# Mutating a minibinder against uroporphyrin-III C-methyltransferase

The target is a bacterial protein annotated as uroporphyrin-III C-methyltransferase, or possibly one domain of it. Its site spans loops and neighbouring helices, where arginines and lysines mix with tryptophans and other nonpolar residues.

Target sequence: MTQIWTKRAYAEAHANDGTRILVDRVWPRGVSKHDLNIAAWEKDVAPSKDLRQWFNHDPGKWDEFRDAYFAELDKRRDAVERIAGQVREGRVTLIYGAKDERHNNAVALKDYLERRSVT

Starting binder, 72 residues: SEQQEAEDQAFYEKLKAKLSKVGRVAEVKAFMDYLFRAYDSGLVSEAQEDIIAAFIEKLRALAEIYWVLEAQ

Modelled complex:
Amino acid sequence: MTQIWTKRAYAEAHANDGTRILVDRVWPRGVSKHDLNIAAWEKDVAPSKDLRQWFNHDPGKWDEFRDAYFAELDKRRDAVERIAGQVREGRVTLIYGAKDERHNNAVALKDYLERRSVT
Amino acid sequence: SEQQEAEDQAFYEKLKAKLSKVGRVAEVKAFMDYLFRAYDSGLVSEAQEDIIAAFIEKLRALAEIYWVLEAQ
């Protein structure tokens, strides 16, 4: 399986990013369609409102956030499979807006997709 | 609930009315800022967040159109 990347919406797009997919619920503030350069916007894989608010970007809640988010993704099979299908075709970069590059929804989604590809 | 659905509809109608009043890039940007503040507040319902996301998408597209028209 081709490696899945994550990249902030505010970082410069690069040809090596492959297929760029926005995985946030809202469009990133202040980024044009041209600069974001995404192939798809998969709103349905974004965390629910309640989970996002509970997490509130708190690294101390990361393990619990990830597990709860995985449970939400289990119920979003159509959207997850659309992304997984793109991963099978080449590199995919999951695009997100959060400032914390290590503890965000895109990192959790990458982990989710990678675990399913091994099993 | 019927009450939550009525509140969500009223929220939608309020935003639709605000959208009908924008005609310039500056007004689009101000409305976008309002929507992001509402989204970040945590005080709106999940349905209202979906409504906000849809209006943000529309306003981003409108801003692009107005920029093109003004650049000619």

The binder meets the site with its second and third helices and the loop between them. Every structure and outcome here is a model's prediction, presumably a reasonable guess but never measured. Each mutant is built on the running best, initially the starting binder, and compared with it. Mutations always refer to the binder.

## Gly42→Glu, Glu46→Val and Ala53→Trp

What do a loop acid and two nonpolar replacements do? The mutant ranks far worse and has no reliable placement on the target. Binder Glu46 originally forms a salt bridge with target Arg25, which valine cannot make, while Gly42 and Ala53 only graze the site. Lost charge pairing or added bulk could be responsible.

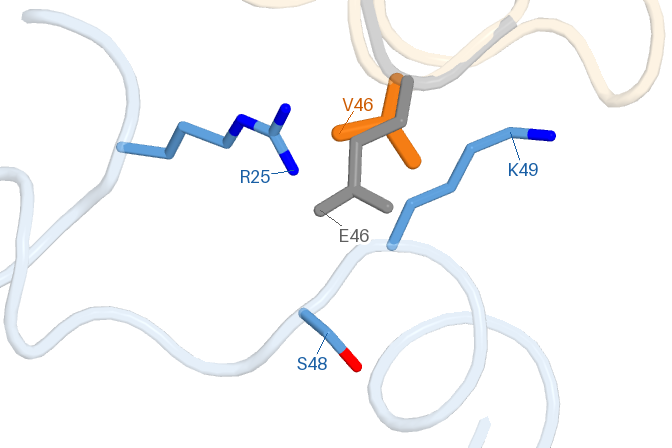
Glu46→Val, overlaid on the earlier pose near target Arg25, Ser48 and Lys49, with the old side chain gray, the new one orange and target residues blue. These views use one predicted model apiece and draw its polar contacts as dashes; some don't hold up in repeat predictions, and the text doesn't count them.

## Gly42→Glu and Asp50→Phe

Can the binder trade a helix acid for a loop acid? Predicted affinity decreases sharply, and the complex becomes uncertain. Phenylalanine cannot replace the salt bridge from binder Asp50 to target Arg25, though losing the flexible loop glycine may also matter.

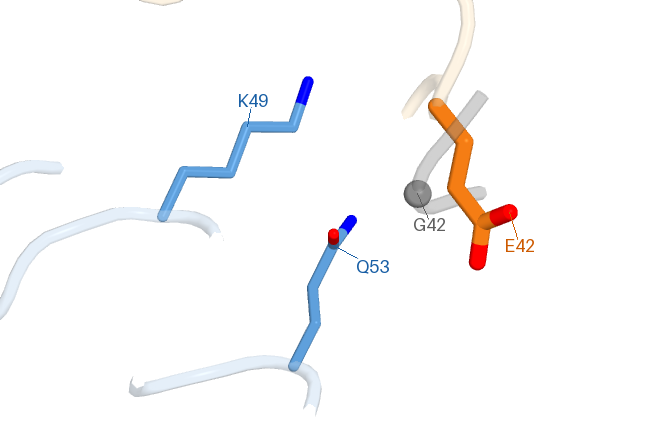
Gly42→Glu beside target Lys49 and Gln53.

## Ile56→Gln

How does a polar side chain fare at position 56? It ranks far better and becomes the running best. Isoleucine rests against target Val26, whereas glutamine lies against target Trp27 and hydrogen-bonds to its backbone. That bond, impossible for a hydrocarbon side chain, plausibly anchors the target loop. Binder Met32 also gains contact with target Trp27, and binder Phe36 with target Val26.

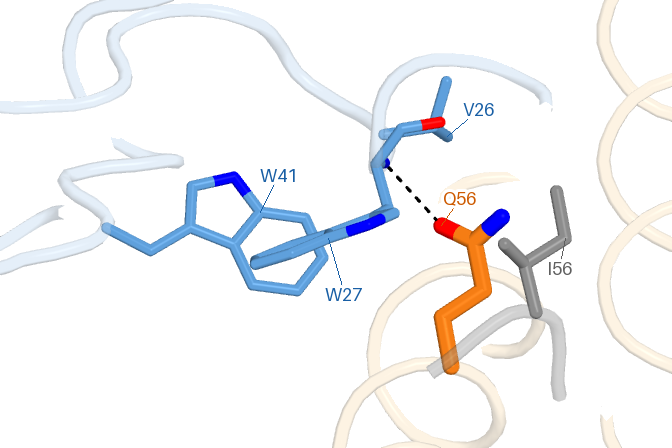
Ile56→Gln among target Val26, Trp27 and Trp41.

## Ala53→Leu

What about more nonpolar surface at position 53? This mutant scores far below the running best, with no dependable binding arrangement. Binder Ala53 now nestles against target Trp41 and Lys43, so a larger side chain probably disturbs a close fit.

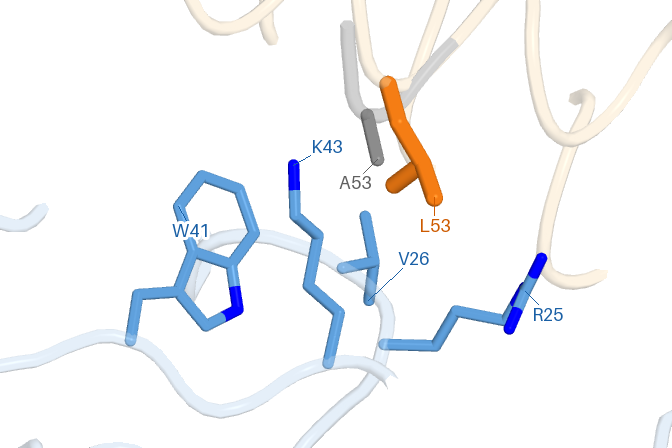
Ala53→Leu with target Arg25, Val26, Trp41 and Lys43.

## Asp50→Ala, Ala53→Met and Gln56→Gly

What if two side chains shrink while another grows? The result ranks far worse, and its position is unresolved. It gives up Asp50's salt bridge to target Arg25 and Gln56's hydrogen bond to target Trp27 while enlarging position 53. Glycine may also loosen the helix.

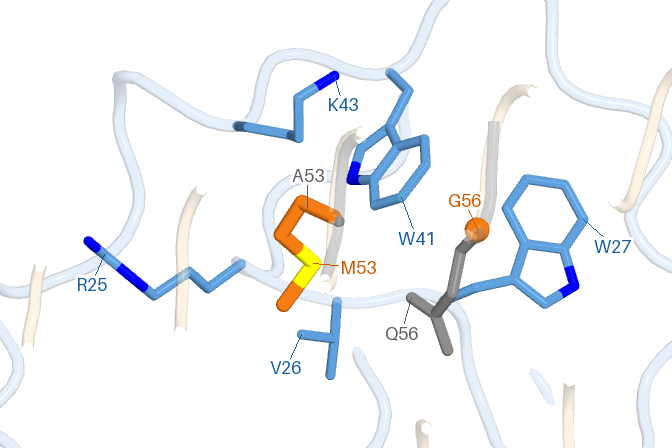
Ala53→Met and Gln56→Gly, overlaid on the earlier pose near target Trp27, Trp41 and Lys43.

## Val44→Gln, Ala53→Tyr and Glu57→Tyr

Do two tyrosines and a loop glutamine suit the site? Predicted affinity decreases greatly, and no convincing complex emerges. Binder Glu57 normally touches target Trp41 and pairs with target Lys43; tyrosine lacks the charge for that pairing, and Tyr53 may crowd the same patch. Binder Val44 bonds to target Lys49 through backbone, so its mutation is harder to interpret.

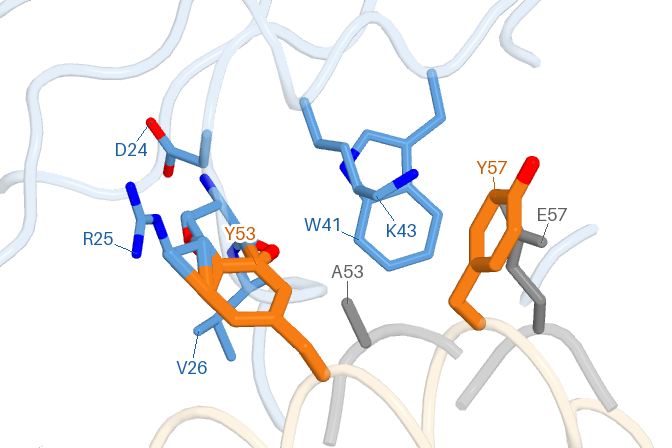
Ala53→Tyr and Glu57→Tyr near target Arg25, Trp41 and Lys43.

## Phe36→Glu and Arg60→Trp

What happens when one helix loses a ring and another gains one? The pair scores far below the running best. Glu36 stays against target Arg29 and bonds to the backbone of target Gly30, but loses phenylalanine's contact with target Val26. Trp60 keeps arginine's contact with target Trp27 and also lies against target Ser32 and Lys33. Meanwhile, binder Met32 leaves target Trp27 and binder Tyr39 leaves target Arg25, losses that may outweigh the gains.

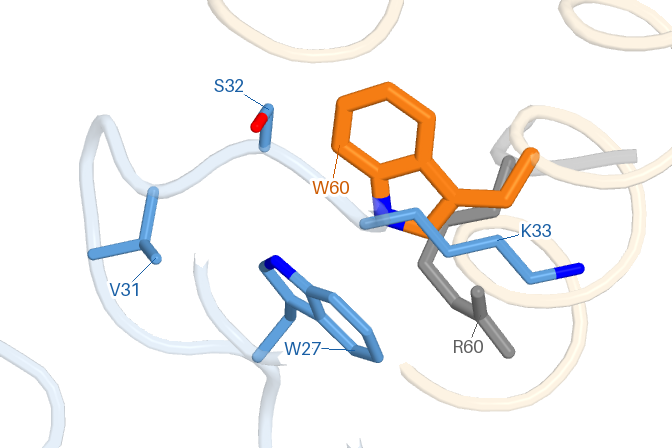
Arg60→Trp beside target Trp27, Val31, Ser32 and Lys33.

## Gln56→Trp

Does a tryptophan belong near the target's own tryptophans? It ranks far worse, leaving the binding geometry in doubt. The bulky, rigid ring probably cannot reproduce glutamine's hydrogen bond to the backbone of target Trp27.

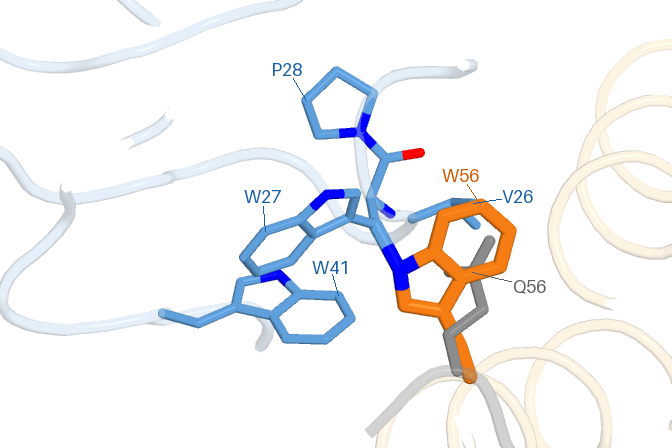
Gln56→Trp with target Val26, Trp27, Pro28 and Trp41.

## Arg37→Lys and Gly42→Glu

How does a swap of positive residues combine with a loop acid? Predicted affinity decreases steeply, and the binder has no clear placement. Lysine keeps the charge that binder Arg37 holds near target Arg29. Binder Gly42 makes a backbone hydrogen bond with target Gln53, and glutamate might distort that turn, but neither mutation is tested alone.

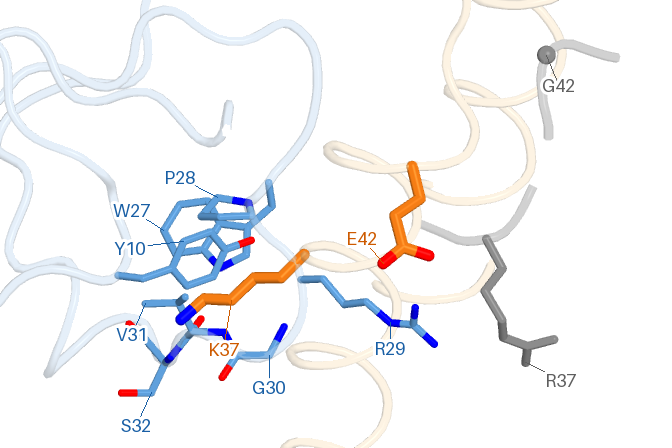
Arg37→Lys and Gly42→Glu, overlaid on the earlier pose, with target Trp27, Pro28, Arg29 and Gly30.

## Arg37→Leu and Glu49→Lys

What follows from removing one positive charge and adding another? The mutant ranks far worse, without a trustworthy complex. Binder Glu49 bridges target Arg25 and Arg52. Lysine would face repulsion from both, plausibly swamping any relief from removing binder Arg37 beside target Arg29.

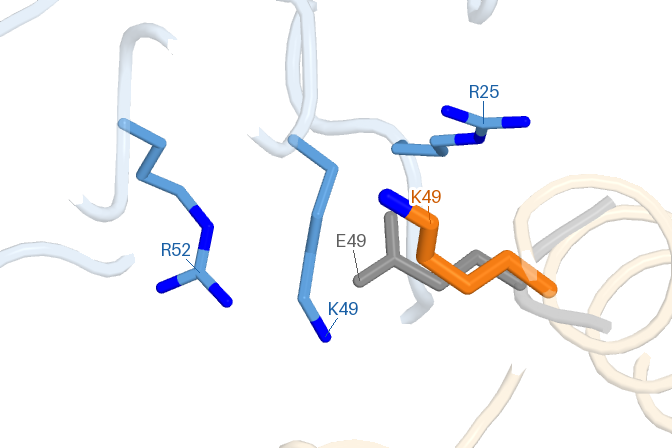
Glu49→Lys among target Arg25, Lys49 and Arg52.

## Glu49→Asp and Arg60→Asp

Are two aspartates a match for this positive site? They score far below the running best, and the arrangement is uncertain. The shorter Asp49 may struggle to span target Arg25 and Arg52. Asp60 removes a like charge near target Lys33, but offers less surface than arginine to cover target Trp27.

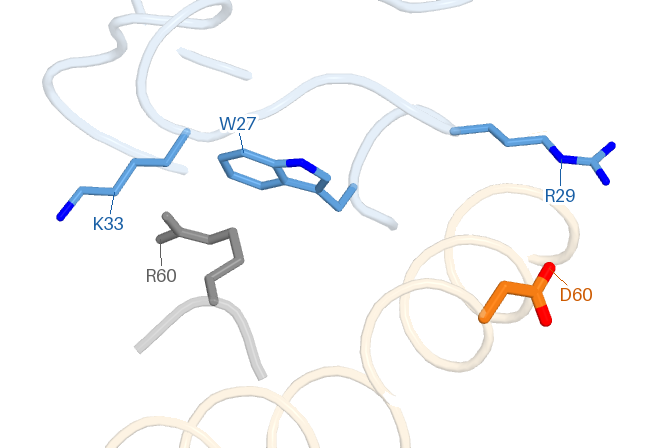
Arg60→Asp, overlaid on the earlier pose near target Trp27, Arg29 and Lys33.

## Gln56→Tyr, Arg60→Met and Glu64→Tyr

How does a less polar third helix perform? It ranks far worse and cannot be placed reliably. Binder Gln56 and Arg60 both contact target Trp27, while binder Glu64 only brushes target Lys33. Losing glutamine's hydrogen bond is a plausible cause, although the three effects cannot be separated.

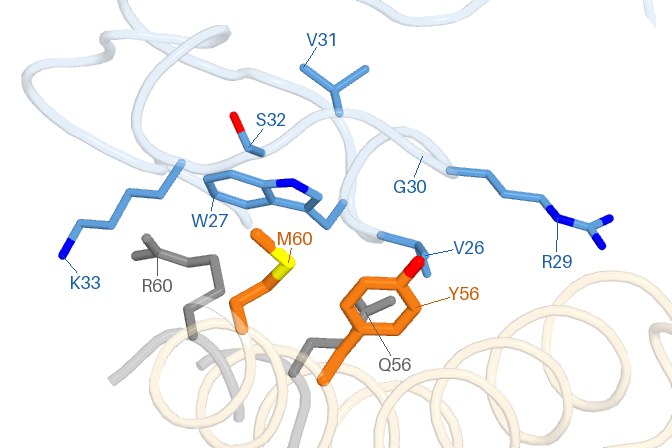
Gln56→Tyr and Arg60→Met near target Val26, Trp27 and Lys33.

## Met32→Val

Can valine stand in for methionine? Predicted affinity decreases sharply, and the model settles on no clear complex. Binder Met32 reaches target Trp27 with a long, flexible side chain. Valine is probably too short, and its branching next to the backbone is less comfortable in a helix.

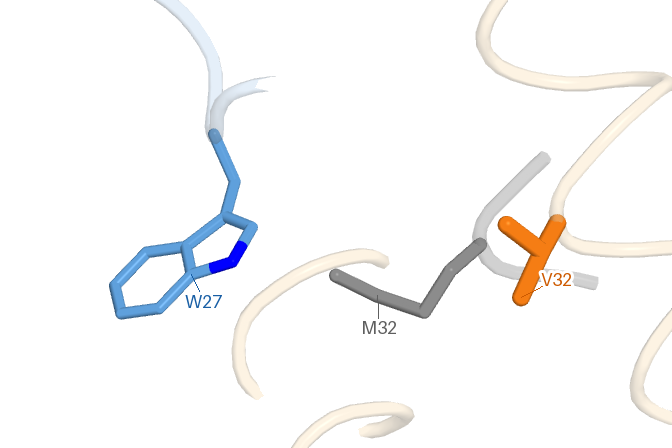
Met32→Val beside target Trp27.

## Glu46→Gln and Ala53→Leu

Does leucine at 53 behave differently alongside a neutral residue at 46? The combination also ranks far worse, though it yields a modelled complex. Gln46 loses the salt bridge to target Arg25. Leu53 meets target Arg25 and Val26 in place of Trp41 and Lys43, and binder Met32 leaves target Trp27. This suggests that the binder accommodates leucine by shifting into a poorer fit.

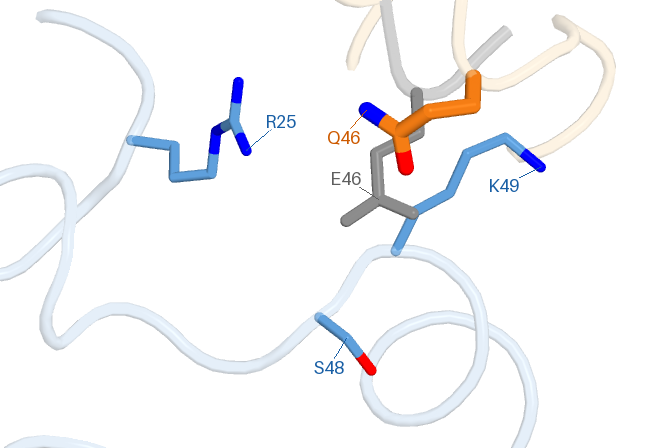
Glu46→Gln with target Arg25, Ser48 and Lys49.

## Phe36→Asn, Arg37→Asp and Trp67→Lys

What comes of reversing a charge and replacing two aromatics? This mutant scores above the running best and takes its place, carrying all three mutations forward. Asp37 turns a like-charge encounter with target Arg29 into a salt bridge, and binder Asp40 gains another to that arginine. Asn36 trades contact with target Val26 for a hydrogen bond to the backbone of target Trp27. Lys67 only skims target Ser32, where tryptophan had no steady contact. Better charge matching is a plausible explanation, but the credit belongs to the set.

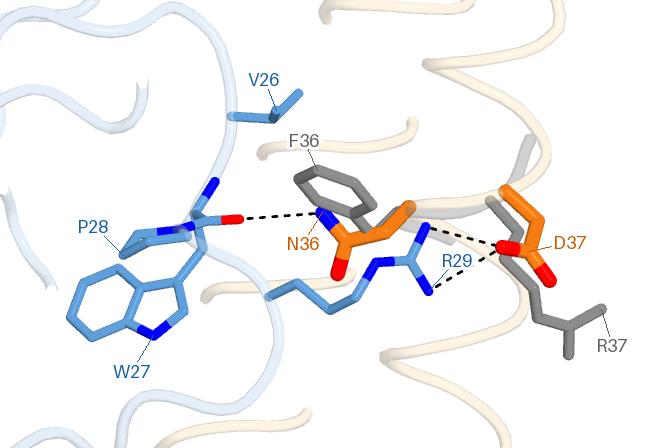
Phe36→Asn and Arg37→Asp along target Val26, Trp27, Pro28 and Arg29.

## Asp33→Glu, Glu49→Asp and Asp50→Leu

What if two acids change length and a third turns nonpolar? Predicted affinity decreases greatly, with no secure placement. Binder Asp33 has little contact to lose, but binder Glu49 and Asp50 both pair with target Arg25. Shortening one and removing the other probably weakens that network.

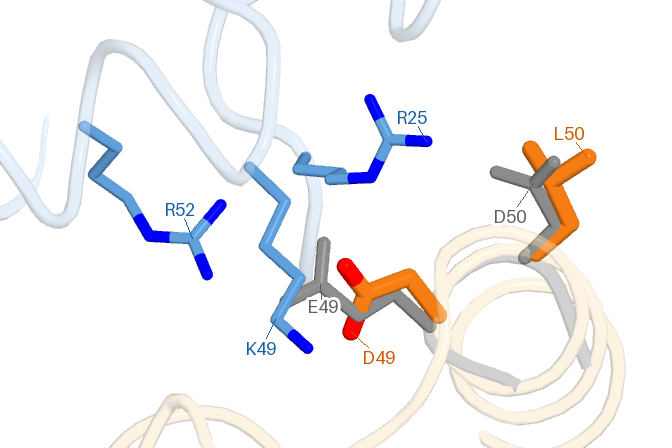
Glu49→Asp and Asp50→Leu, overlaid on the earlier pose near target Arg25, Lys49 and Arg52.

## Asn36→Phe and Arg60→Leu

How do nonpolar residues fare at 36 and 60? Predicted affinity increases, and both mutations enter the running best. Phe36 gives up asparagine's hydrogen bond but covers target Val26, Pro28 and Arg29. Leu60 keeps contact with target Trp27 without holding a positive charge near target Lys33, which probably eases repulsion. Binder Asp33 also gains a bond to the backbone of target Gly30, while binder Asp40 loses its salt bridge.

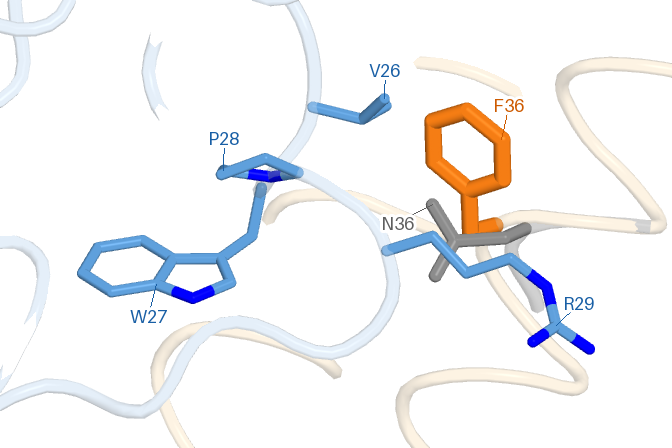
Asn36→Phe beside target Val26, Trp27, Pro28 and Arg29.

## Gln4→Glu, Glu27→Ser and Phe36→Asn

What does asparagine at 36 do alongside two distant mutations? The mutant ranks about the same, so the running best keeps Phe36. Binder positions 4 and 27 make no lasting target contact before or after. Asn36 regains its bond to target Trp27, and binder Asp40 its bridge to target Arg29, while binder Asp33 loses contacts. These exchanges appear to balance, hinting that Leu60 drives the preceding gain.

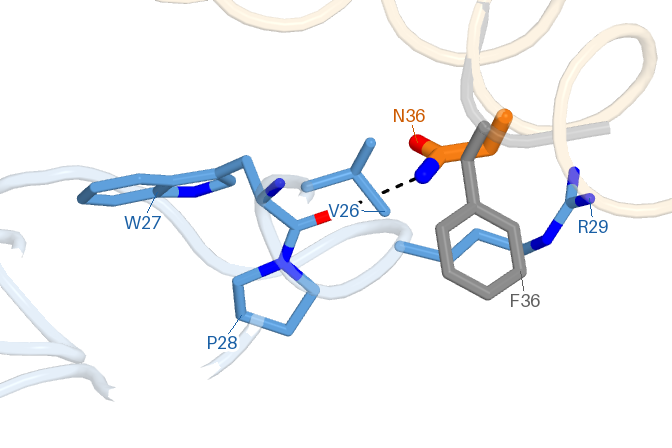
Phe36→Asn beside target Val26, Trp27, Pro28 and Arg29.

## Met32→Val and Gln56→Tyr

Can a smaller residue at 32 complement a larger one at 56? The pair scores far below the running best, and the complex is poorly defined. Both original residues touch target Trp27, and Gln56 also meets target Trp41, so the mutant probably loosens the hold on both rings.

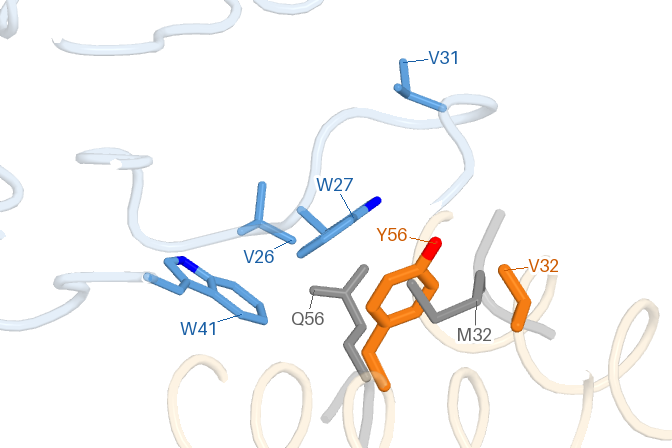
Gln56→Tyr and Met32→Val near target Val26, Trp27, Val31 and Trp41.

## The final design and what this target wants

The overall best carries Arg37→Asp, Ile56→Gln, Arg60→Leu and Trp67→Lys. It ranks far better than the start, and its interface is predicted with confidence.

Final sequence: SEQQEAEDQAFYEKLKAKLSKVGRVAEVKAFMDYLFDAYDSGLVSEAQEDIIAAFQEKLLALAEIYKVLEAQ

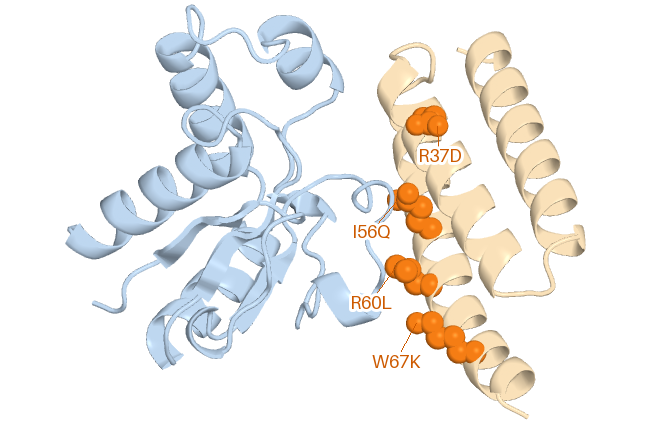
The final complex, with the target pale blue, the binder pale orange and side chains that differ from the start as orange spheres.

The predictions favor acids facing the target's positive residues. Binder Glu46, Glu49 and Asp50 surround target Arg25, with Glu49 also reaching target Arg52. Binder Asp33 and Asp37 pair with target Arg29, and binder Glu57 with target Lys43.

Around target Trp27, they favor a long methionine at binder position 32, a glutamine at 56 that bonds to the target backbone, and probably leucine at 60. Position 36 appears to accept either phenylalanine's nonpolar contact or asparagine's hydrogen bond. Binder Tyr39 and the loop backbone at Gly42 and Val44 add hydrogen bonds to the neighbouring target helix.

The clearest things to avoid, each tested alone, are valine at 32, leucine at 53 and tryptophan at 56. Combined mutations also argue against glutamate at 42, removing or shortening the acids around target Arg25, and other large residues at 53, where the predictions consistently favor a small alanine.